Editing a minibinder against D-aminoacyl-tRNA deacylase

The target, D-aminoacyl-tRNA deacylase: MRALVQRVSRARCTVNGEVTGAIGTGLVVLLGVSARDEAADADWMARKLSGLRIFPDSERLMNRDVLEAGGAALVVPQFTLFGDVARGRRPEFLEAARPERAEPLFERFCQALAATGVQVQRGVFRAHMEVELVNDGPVTIWVESPGREVAPPPAAARGDAAPRTSG

The starting binder, 79 residues long: GRPLPIIIRNSDSELPITLLMRDKDGKEYNVVIYKKDGKVRVEVYDAETNEPAEDIEVDKTVEDDGTKYIIVYDKDDRQ

In silico complex, binder last:
């Protein structure tokens, strides 16, 4: 699961000119669901984003999470966030999920994020959404859920080396 | 005052993506996010000059649990 996160002083999502969600201070979360994502990826991402220390404390250091800042989250679905300008021969497990798979995982993410105590506002799945925001900072974060697999299949089963991890 | 908002549409969501960012002084940057050879890369440009942004940091962080971040921020905001 991938998230493109922006720290904002305000944001709203509109569909056909109608507001579907609005926040003041907080996070805009542009959510991308992969074909291999599962409920655990949604749960992990919700915990990770709620705990991101990207809000300033009294000394202007980024030491506060969104809850400590009294902020909310605006979650916007159907950001594919996939594609590669040059493809190696390595795994394609990061392809975007089809809508029927992505929608339940988006719902799971929103539920998991709300369960951390963050107020959650959201876009509308399968809609043309327009997100209006004012940067706070700016601060922009790209986050990927870690690979869930303990180890890749043995090389004989796959014909090559283990999947790469970034970092 | 009310700084001008930035507008993002879900039709612009595939990689490579360019995001507009605006700082407190109204200076604009283009954040280009793309994937090459299985790795996510982030480049930041001054939106007026198209030169690499000198006052924006792009930090890659890996936490103990293997979480990978790319953080894009103004140098003056991470003191």
């Amino acid at each position: 699961m991938r998230a493109l996160v922006q720290r904002v002083s305000r944001a709203r999502c509109t569909v056909n000119g109608e507001v579907t969600g609005a926040i003041g201070t907080g996070l805009v979360v542009l959510l991308g669901v992969s074909a291999r994502d599962e409920a655990a990826d949604a749960d992990w991402m919700a915990r990770k984003l709620s705990g991101l220390r990207i809000f300033p404390d009294s000394e202007r250091l980024m030491n506060r999470d969104v809850l400590e800042a009294g902020g909310a989250a605006l979650v916007v679905p159907q950001f594919t966030l996939f594609g590669d300008v040059a493809r190696g021969r390595r795994p394609e497990f990061l392809e975007a999920a089809r809508p029927e798979r992505a929608e339940p995982l988006f719902e799971r993410f929103c539920q998991a994020l709300a369960a951390t105590g963050v107020q959650v506002q959201r876009g509308v799945f399968r809609a043309h959404m327009e997100v209006e925001l004012v940067n706070d900072g700016p601060v922009t974060i790209w986050v990927e859920s870690p690979g869930r697999e303990v180890a890749p299949p043995p090389a004989a089963a796959r014909g090559d080396a283990a999947p790469r991890t970034s970092g | 005052g009310r700084p001008l908002p930035i507008i993002i549409r879900n039709s612009d969501s595939e990689l490579p993506i360019t995001l507009l960012m605006r700082d407190k002084d109204g200076k604009e940057y283009n954040v280009v996010i793309y994937k090459k050879d299985g790795k996510v890369r982030v480049e930041v440009y001054d939106a007026e000059t198209n030169e690499p942004a000198e006052d924006i940091e792009v930090d890659k962080t890996v936490e103990d649990d293997g979480t990978k971040y790319i953080i894009v921020y103004d140098k003056d905001d991470r003191q």

The binder's first strand pairs with the target around Val131 and Leu133, and its sixth with Thr140 and Trp142. Between these, a binder loop follows the target from Phe79 to Phe82. All structures and binding outcomes here are predictions from modelled complexes, not measurements. Each mutant is built on the best design so far, and its edits carry forward only if it beats that design. Edited residues are always the binder's.

1. Problem: Ile7 rests on target Glu130, while loop residue Asp37 has no steady partner. With Ile7Val and Asp37Leu, would the binder hold on more firmly? Solution: No, far less firmly, the model predicts. Val7 still meets Glu130 and Leu37 grazes target Asp84 and Ala86. Binder Lys35 gains a salt bridge and binder Ser13 loses a hydrogen bond, but these changes hardly explain so large a drop.

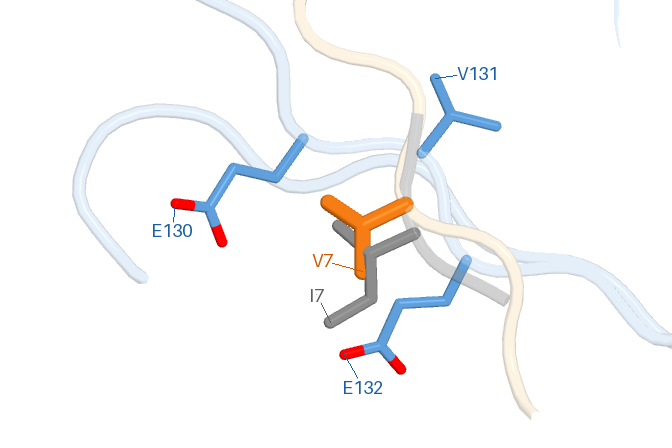
Ile7Val near target Glu130, Val131 and Glu132, with the old side chain gray, the new one orange and target residues blue. Only one of the repeated predictions is pictured each time, with dashes for its possible hydrogen bonds; only those that persist from model to model count as bonds in the text.

2. Problem: Loop residue Asn10 hydrogen-bonds to the target backbone at Ala127 and Met129, and Lys36 leans on target Val85. Which way would Asn10Met with Lys36His move binding? Solution: Sharply downward in the prediction, with no reliable pose. Methionine lacks asparagine's hydrogen-bonding amide, a plausible cost, though Lys36His may contribute.

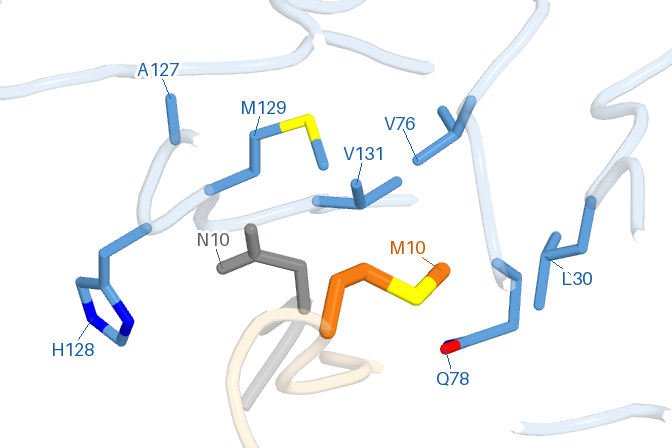
Asn10Met near target Ala127, His128 and Met129.

3. Problem: Binder Arg2 has no steady contact. Lys35, on strand three, touches target Asp84 and sits near the target's own positively charged Arg2. Would Arg2Asn with Lys35Ala loosen the grip? Solution: Yes, the predicted grip loosens greatly, and the binder's placement becomes uncertain. Losing the Asp84 contact may outweigh any relief from charge repulsion.

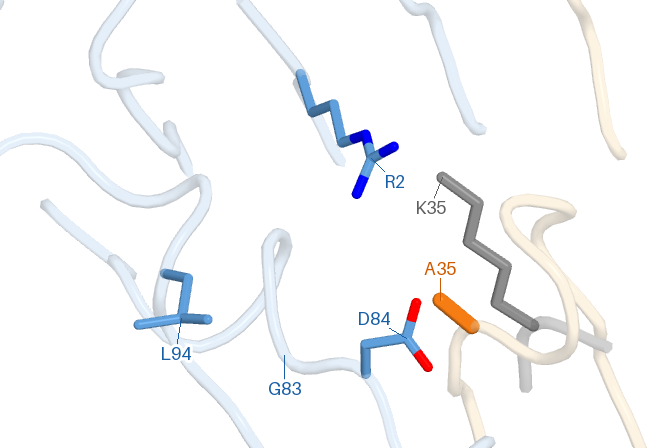
Lys35Ala near target Arg2, Gly83 and Asp84.

4. Problem: Arg9 forms a salt bridge with target Glu130, and Ile70 pairs with and packs against target Trp142. How do Arg9Tyr and Ile70Phe affect recognition? Solution: Predicted recognition suffers badly, and no convincing complex emerges. Tyrosine cannot make the salt bridge, and phenylalanine may crowd Trp142.

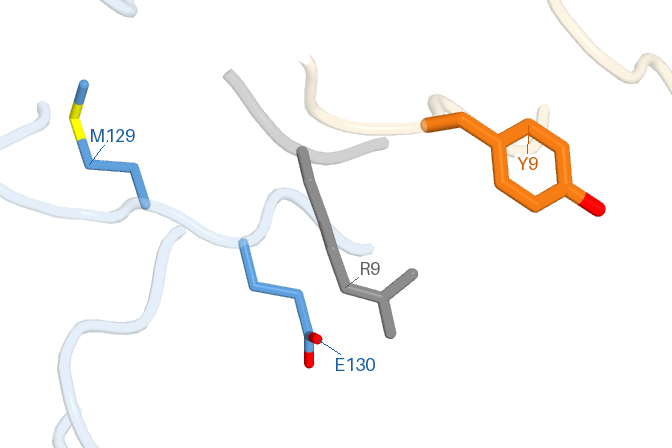
Arg9Tyr laid onto the earlier pose, beside target Met129 and Glu130.

5. Problem: Leu19, on strand two, packs against target Leu4, and Lys35 against Asp84. Would skipping Leu19Tyr with Lys35Leu mean missing a better binder? Solution: No, computed binding falls steeply, without a trustworthy pose. Tyrosine may be too bulky beside Leu4, and leucine offers no charge to complement Asp84.

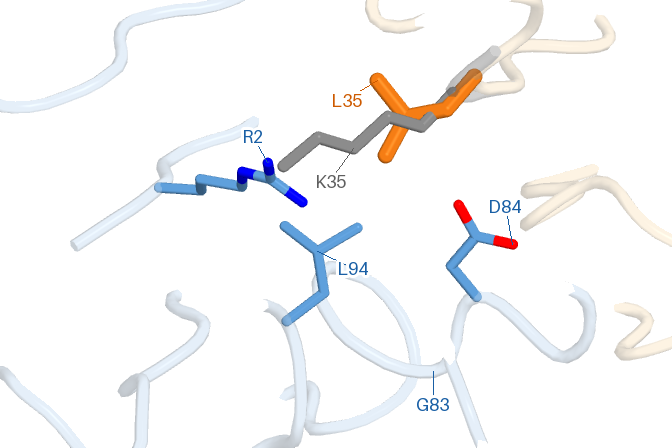
Lys35Leu near target Arg2, Gly83 and Asp84.

6. Problem: Ile6 pairs with and packs on target Leu133, Arg22's backbone bonds to target Asn135, and Gln79 grazes target Leu61. Do Ile6Glu, Arg22Lys and Gln79His favour binding? Solution: They strongly disfavour it in the model, which cannot place the binder with confidence. A charge against greasy Leu133 is one suspect.

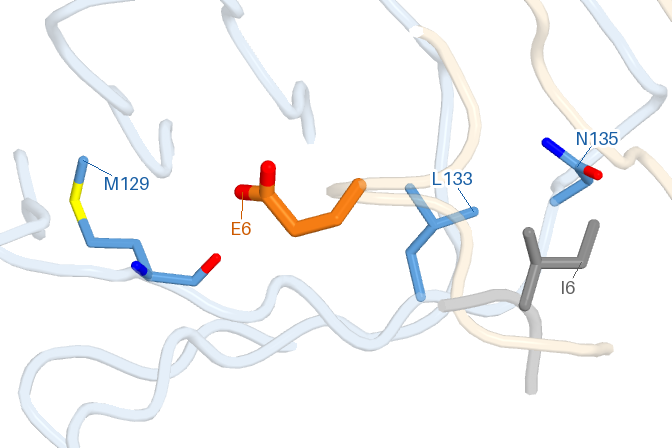
Ile6Glu laid onto the earlier pose, near target Met129, Leu133 and Asn135.

7. Problem: Glu14 brushes target Thr80 and Phe82, Arg22 bonds to Asn135, and Lys35 touches Asp84. Would Glu14Pro, Arg22Leu and Lys35Tyr give a firmer hold? Solution: No, the expected hold is far weaker and the pose doubtful. Proline may distort the binding loop. Every Lys35 replacement so far has fared poorly, though always alongside other edits.

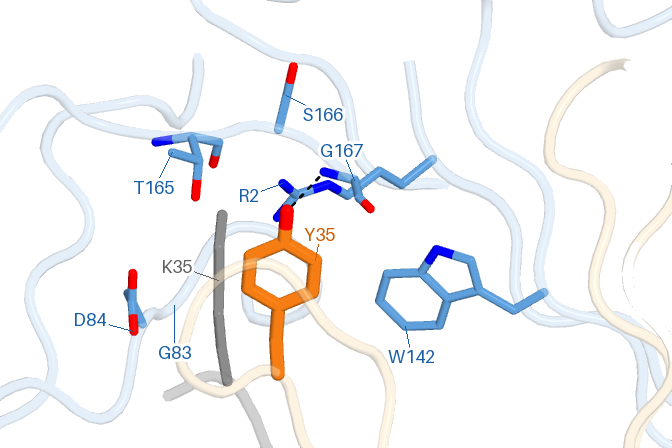
Lys35Tyr near target Arg2, Asp84 and Trp142.

8. Problem: Leu4 only grazes target Val134, while Tyr69, on strand six, packs against target Ile141 and Val143. In what direction would Leu4Ser with Tyr69Met move binding? Solution: Upward, by prediction, making this the best design so far. Ser4 has no steady partner, but Met69 keeps both contacts and adds target Leu52. Binder Lys68 gains a backbone bond to target Glu144, although binder Asp65 loses its salt bridge to target Lys48. Flexible methionine may fit this hydrophobic patch better than a rigid ring, but neither edit is tested alone.

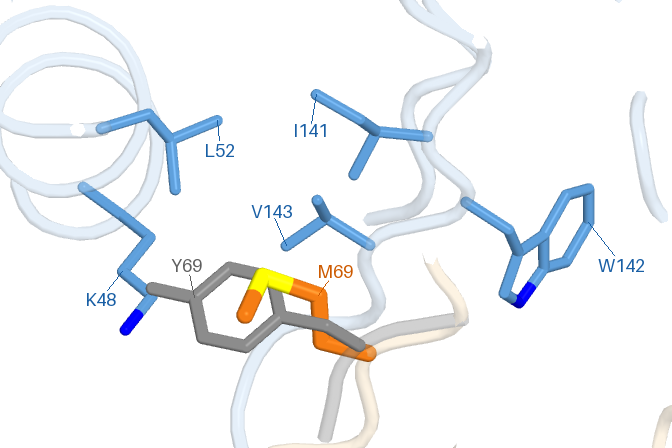
Tyr69Met among target Leu52, Ile141 and Val143.

9. Problem: Pro5 lies against target Glu132, Glu14 against Thr80, and Val40, on strand four, against Trp142. Would Pro5Met, Glu14Lys and Val40Asn cost the binder its grip? Solution: Yes, the modelled grip slackens greatly, leaving no dependable pose. Polar asparagine may suit the tryptophan poorly, and losing proline may loosen the approach to strand one.

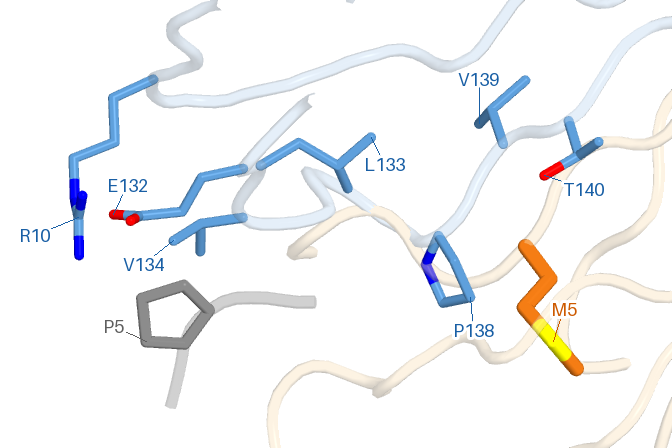
Pro5Met laid onto the earlier pose, near target Glu132, Leu133 and Val134.

10. Problem: Leu19 meets target Leu4, Met69 covers target Leu52, Ile141 and Val143, and Gln79 skims target Arg60. What do Leu19Thr, Met69Ile and Gln79Glu do to recognition? Solution: It is predicted to suffer greatly, with the docking unresolved. Isoleucine lacks methionine's reach, and position 19 may want a medium hydrophobic residue, since mutants with tyrosine and threonine both lose ground.

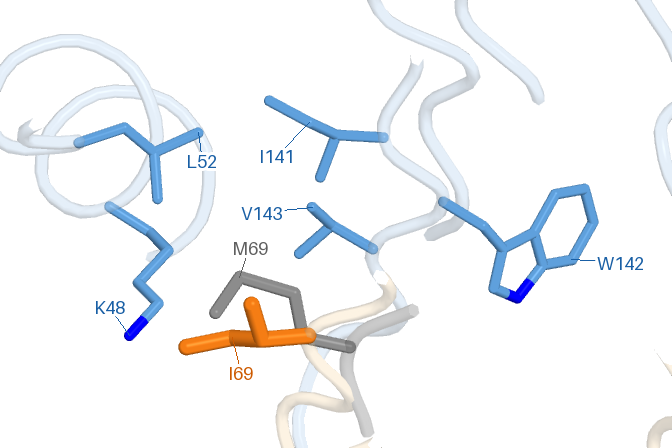
Met69Ile laid onto the earlier pose, near target Leu52, Ile141 and Val143.

11. Problem: Ile7 rests on target Glu130, and Ile8 pairs with target Val131 while packing on Leu30 and Phe79. Would passing over Ile7Tyr with Ile8Val forfeit a better binder? Solution: No, predicted binding plunges and no credible pose appears. Valine may underfill the space by Phe79. Mutants with smaller and larger residues at position 7 both decline, so shape may matter there too.

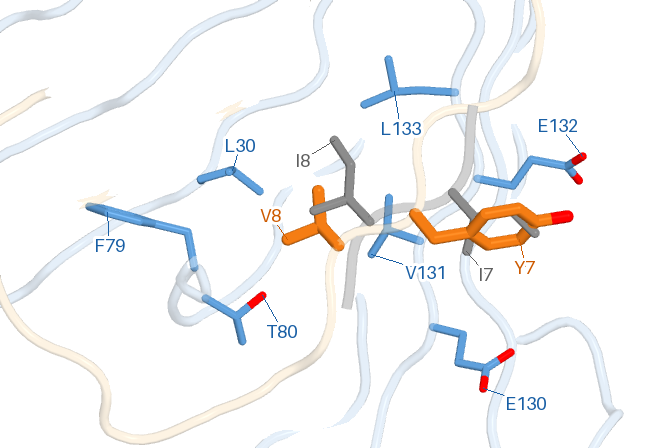
Ile7Tyr and Ile8Val near target Leu30, Phe79, Glu130 and Val131.

12. Problem: Loop residue Leu15 packs on target Leu81, Phe82, Gly83 and Trp142 and bonds to Phe82's backbone, whereas Lys24 has no steady contact. Do Leu15Met and Lys24Arg favour or disfavour binding? Solution: The model strongly disfavours them. Met15 merely brushes target Asp84, Arg24 nears the like charge of target Arg7, and binder Ile8, Asn10 and Ser13 all leave Phe79. Leucine's branched shape may anchor the whole loop.

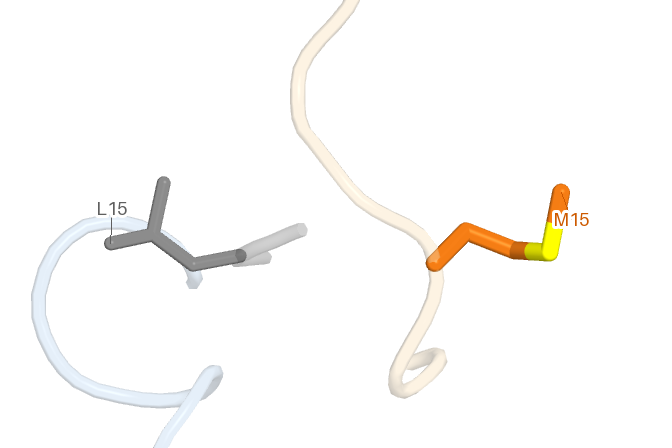
Leu15Met with the old binder laid onto the new pose, and no target residue close enough to draw.

13. Problem: Leu15 occupies that same patch, and Lys68 pairs with target Glu144. With Leu15Ala and Lys68Ala, would the binder hold more firmly? Solution: No, far less firmly in the prediction. The pose shifts: Ala15 only grazes target Thr80, Ala68 pairs with Trp142 instead, and strand one loses its packing on Glu130 and Phe79. This again suggests that Leu15 is an anchor.

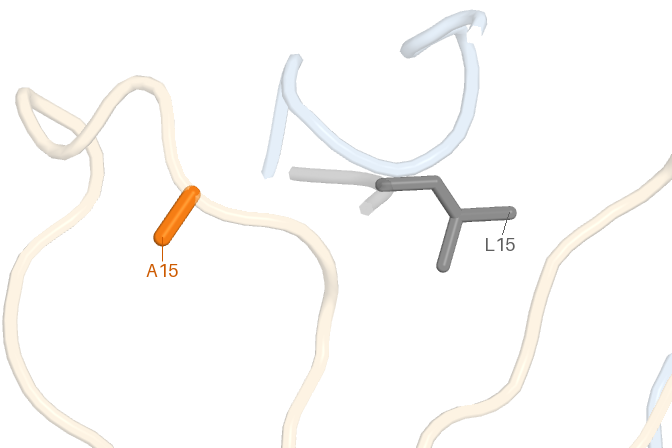
Leu15Ala with the old binder laid onto the new pose, and no target residue within drawing range.

14. Problem: Arg9 bridges to target Glu130, Asp23 skims target Gly137 and Pro138, and Asp65 skims target Trp44 and Pro146. Where would Arg9Lys, Asp23Pro and Asp65Ser take binding? Solution: Far downward, the model says, with no settled pose. Lysine keeps the charge but lacks arginine's forked tip, and proline may disrupt strand two.

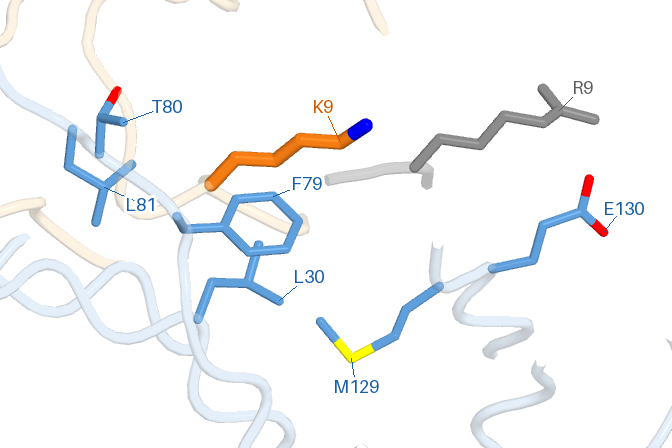
Arg9Lys laid onto the earlier pose, near target Met129 and Glu130.

15. Problem: Met21, on strand two, packs on target Pro138, Ile71 packs on target Ile141, and loop residue Asp77 grazes target Gly137. Would Met21Gln, Ile71Phe and Asp77Glu loosen the grip? Solution: No, the predicted grip tightens, and this becomes the best design so far. Gln21 hydrogen-bonds to target Gln6 and Thr140, Phe71 additionally reaches target Ala162 and Pro163, and Glu77 forms a salt bridge with target Arg7. Binder Asp74 also pairs with Pro138's backbone. An amide among polar groups, a broader ring and a longer acid could each help, so they share the credit.

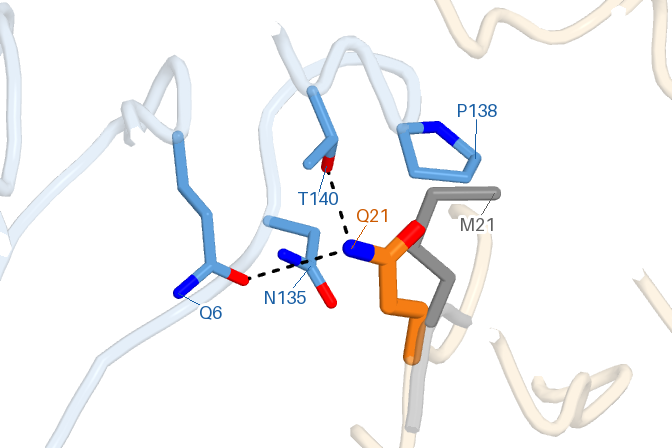
Met21Gln among target Gln6, Asn135, Pro138 and Thr140.

16. Problem: Pro5 rests on target Glu132, and Glu14 lightly touches Thr80 and Phe82. How do Pro5Arg and Glu14Ile change recognition? Solution: Computed recognition suffers heavily. Arg5 bridges to target Glu130 and Ile14 packs on target Pro91 and Phe93, but strand one slips by two residues, with Ile6 pairing with Val131 instead of Leu133. The new contacts apparently cannot repay that slip.

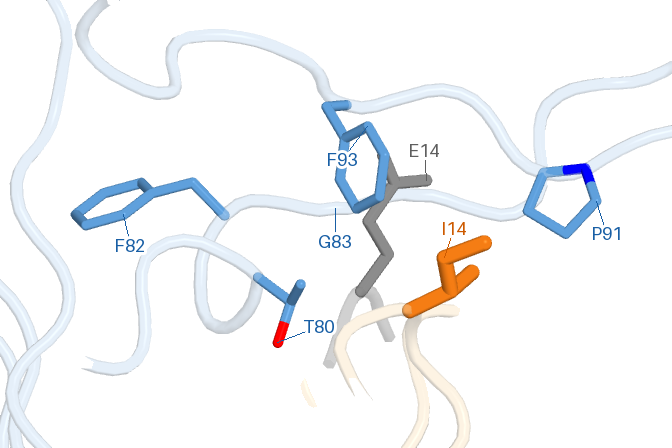
Glu14Ile near target Phe82, Pro91 and Phe93.

17. Problem: Pro5 touches Glu132, and Asn10 bonds to the backbone of Ala127 and Met129. Would leaving out Pro5Arg with Asn10Asp mean missing a better binder? Solution: No, expected binding drops steeply and the pose is unreliable. Like methionine, aspartate has no side-chain hydrogen to donate to backbone carbonyls, though Pro5Arg may also be responsible.

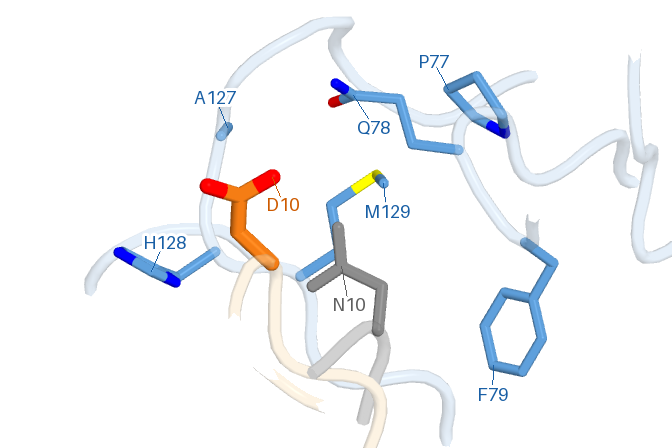
Asn10Asp laid onto the earlier pose, near target Phe79, Ala127 and Met129.

The overall best is mutant 15, carrying Leu4Ser, Tyr69Met, Met21Gln, Ile71Phe and Asp77Glu. It is predicted to bind far better than the start, with a confidently modelled interface.

Its sequence: GRPSPIIIRNSDSELPITLLQRDKDGKEYNVVIYKKDGKVRVEVYDAETNEPAEDIEVDKTVEDDGTKMIFVYDKDERQ

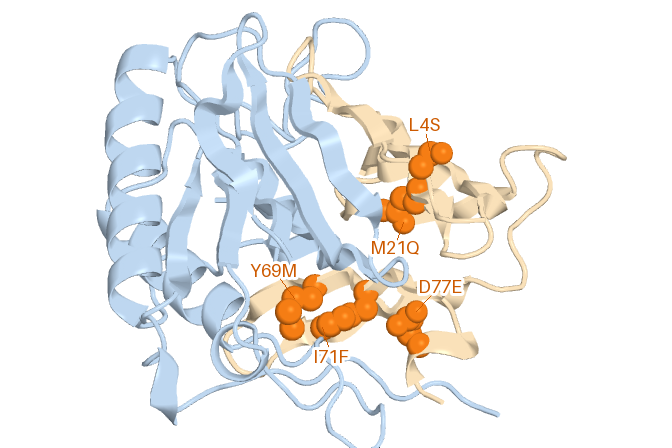
The final complex, with the target pale blue, the binder pale orange and side chains that differ from the start as orange spheres.

What does this target want? Every mutant combines edits, so single-position preferences remain inferences. The predictions favour two binder strands held in register, with Ile6 and Ile8 pairing with target Leu133 and Val131, and positions 68 to 74 running along target Glu144 to Pro138. They favour branched hydrophobic residues at binder positions 8, 15, 19, 40 and 70, facing target Phe79, Leu81, Leu4 and Trp142, with flexible Met69 by target Val143 and aromatic Phe71 by Ile141.

Among polar contacts, the models favour binder Arg9 opposite target Glu130, Glu77 opposite target Arg7, Lys35 near target Asp84 and Glu92, and amides at positions 10 and 21. They argue against replacing Pro5 or Leu15, putting charged or polar groups on the hydrophobic contacts, adding prolines at the interface, and gaining a salt bridge at the price of strand register.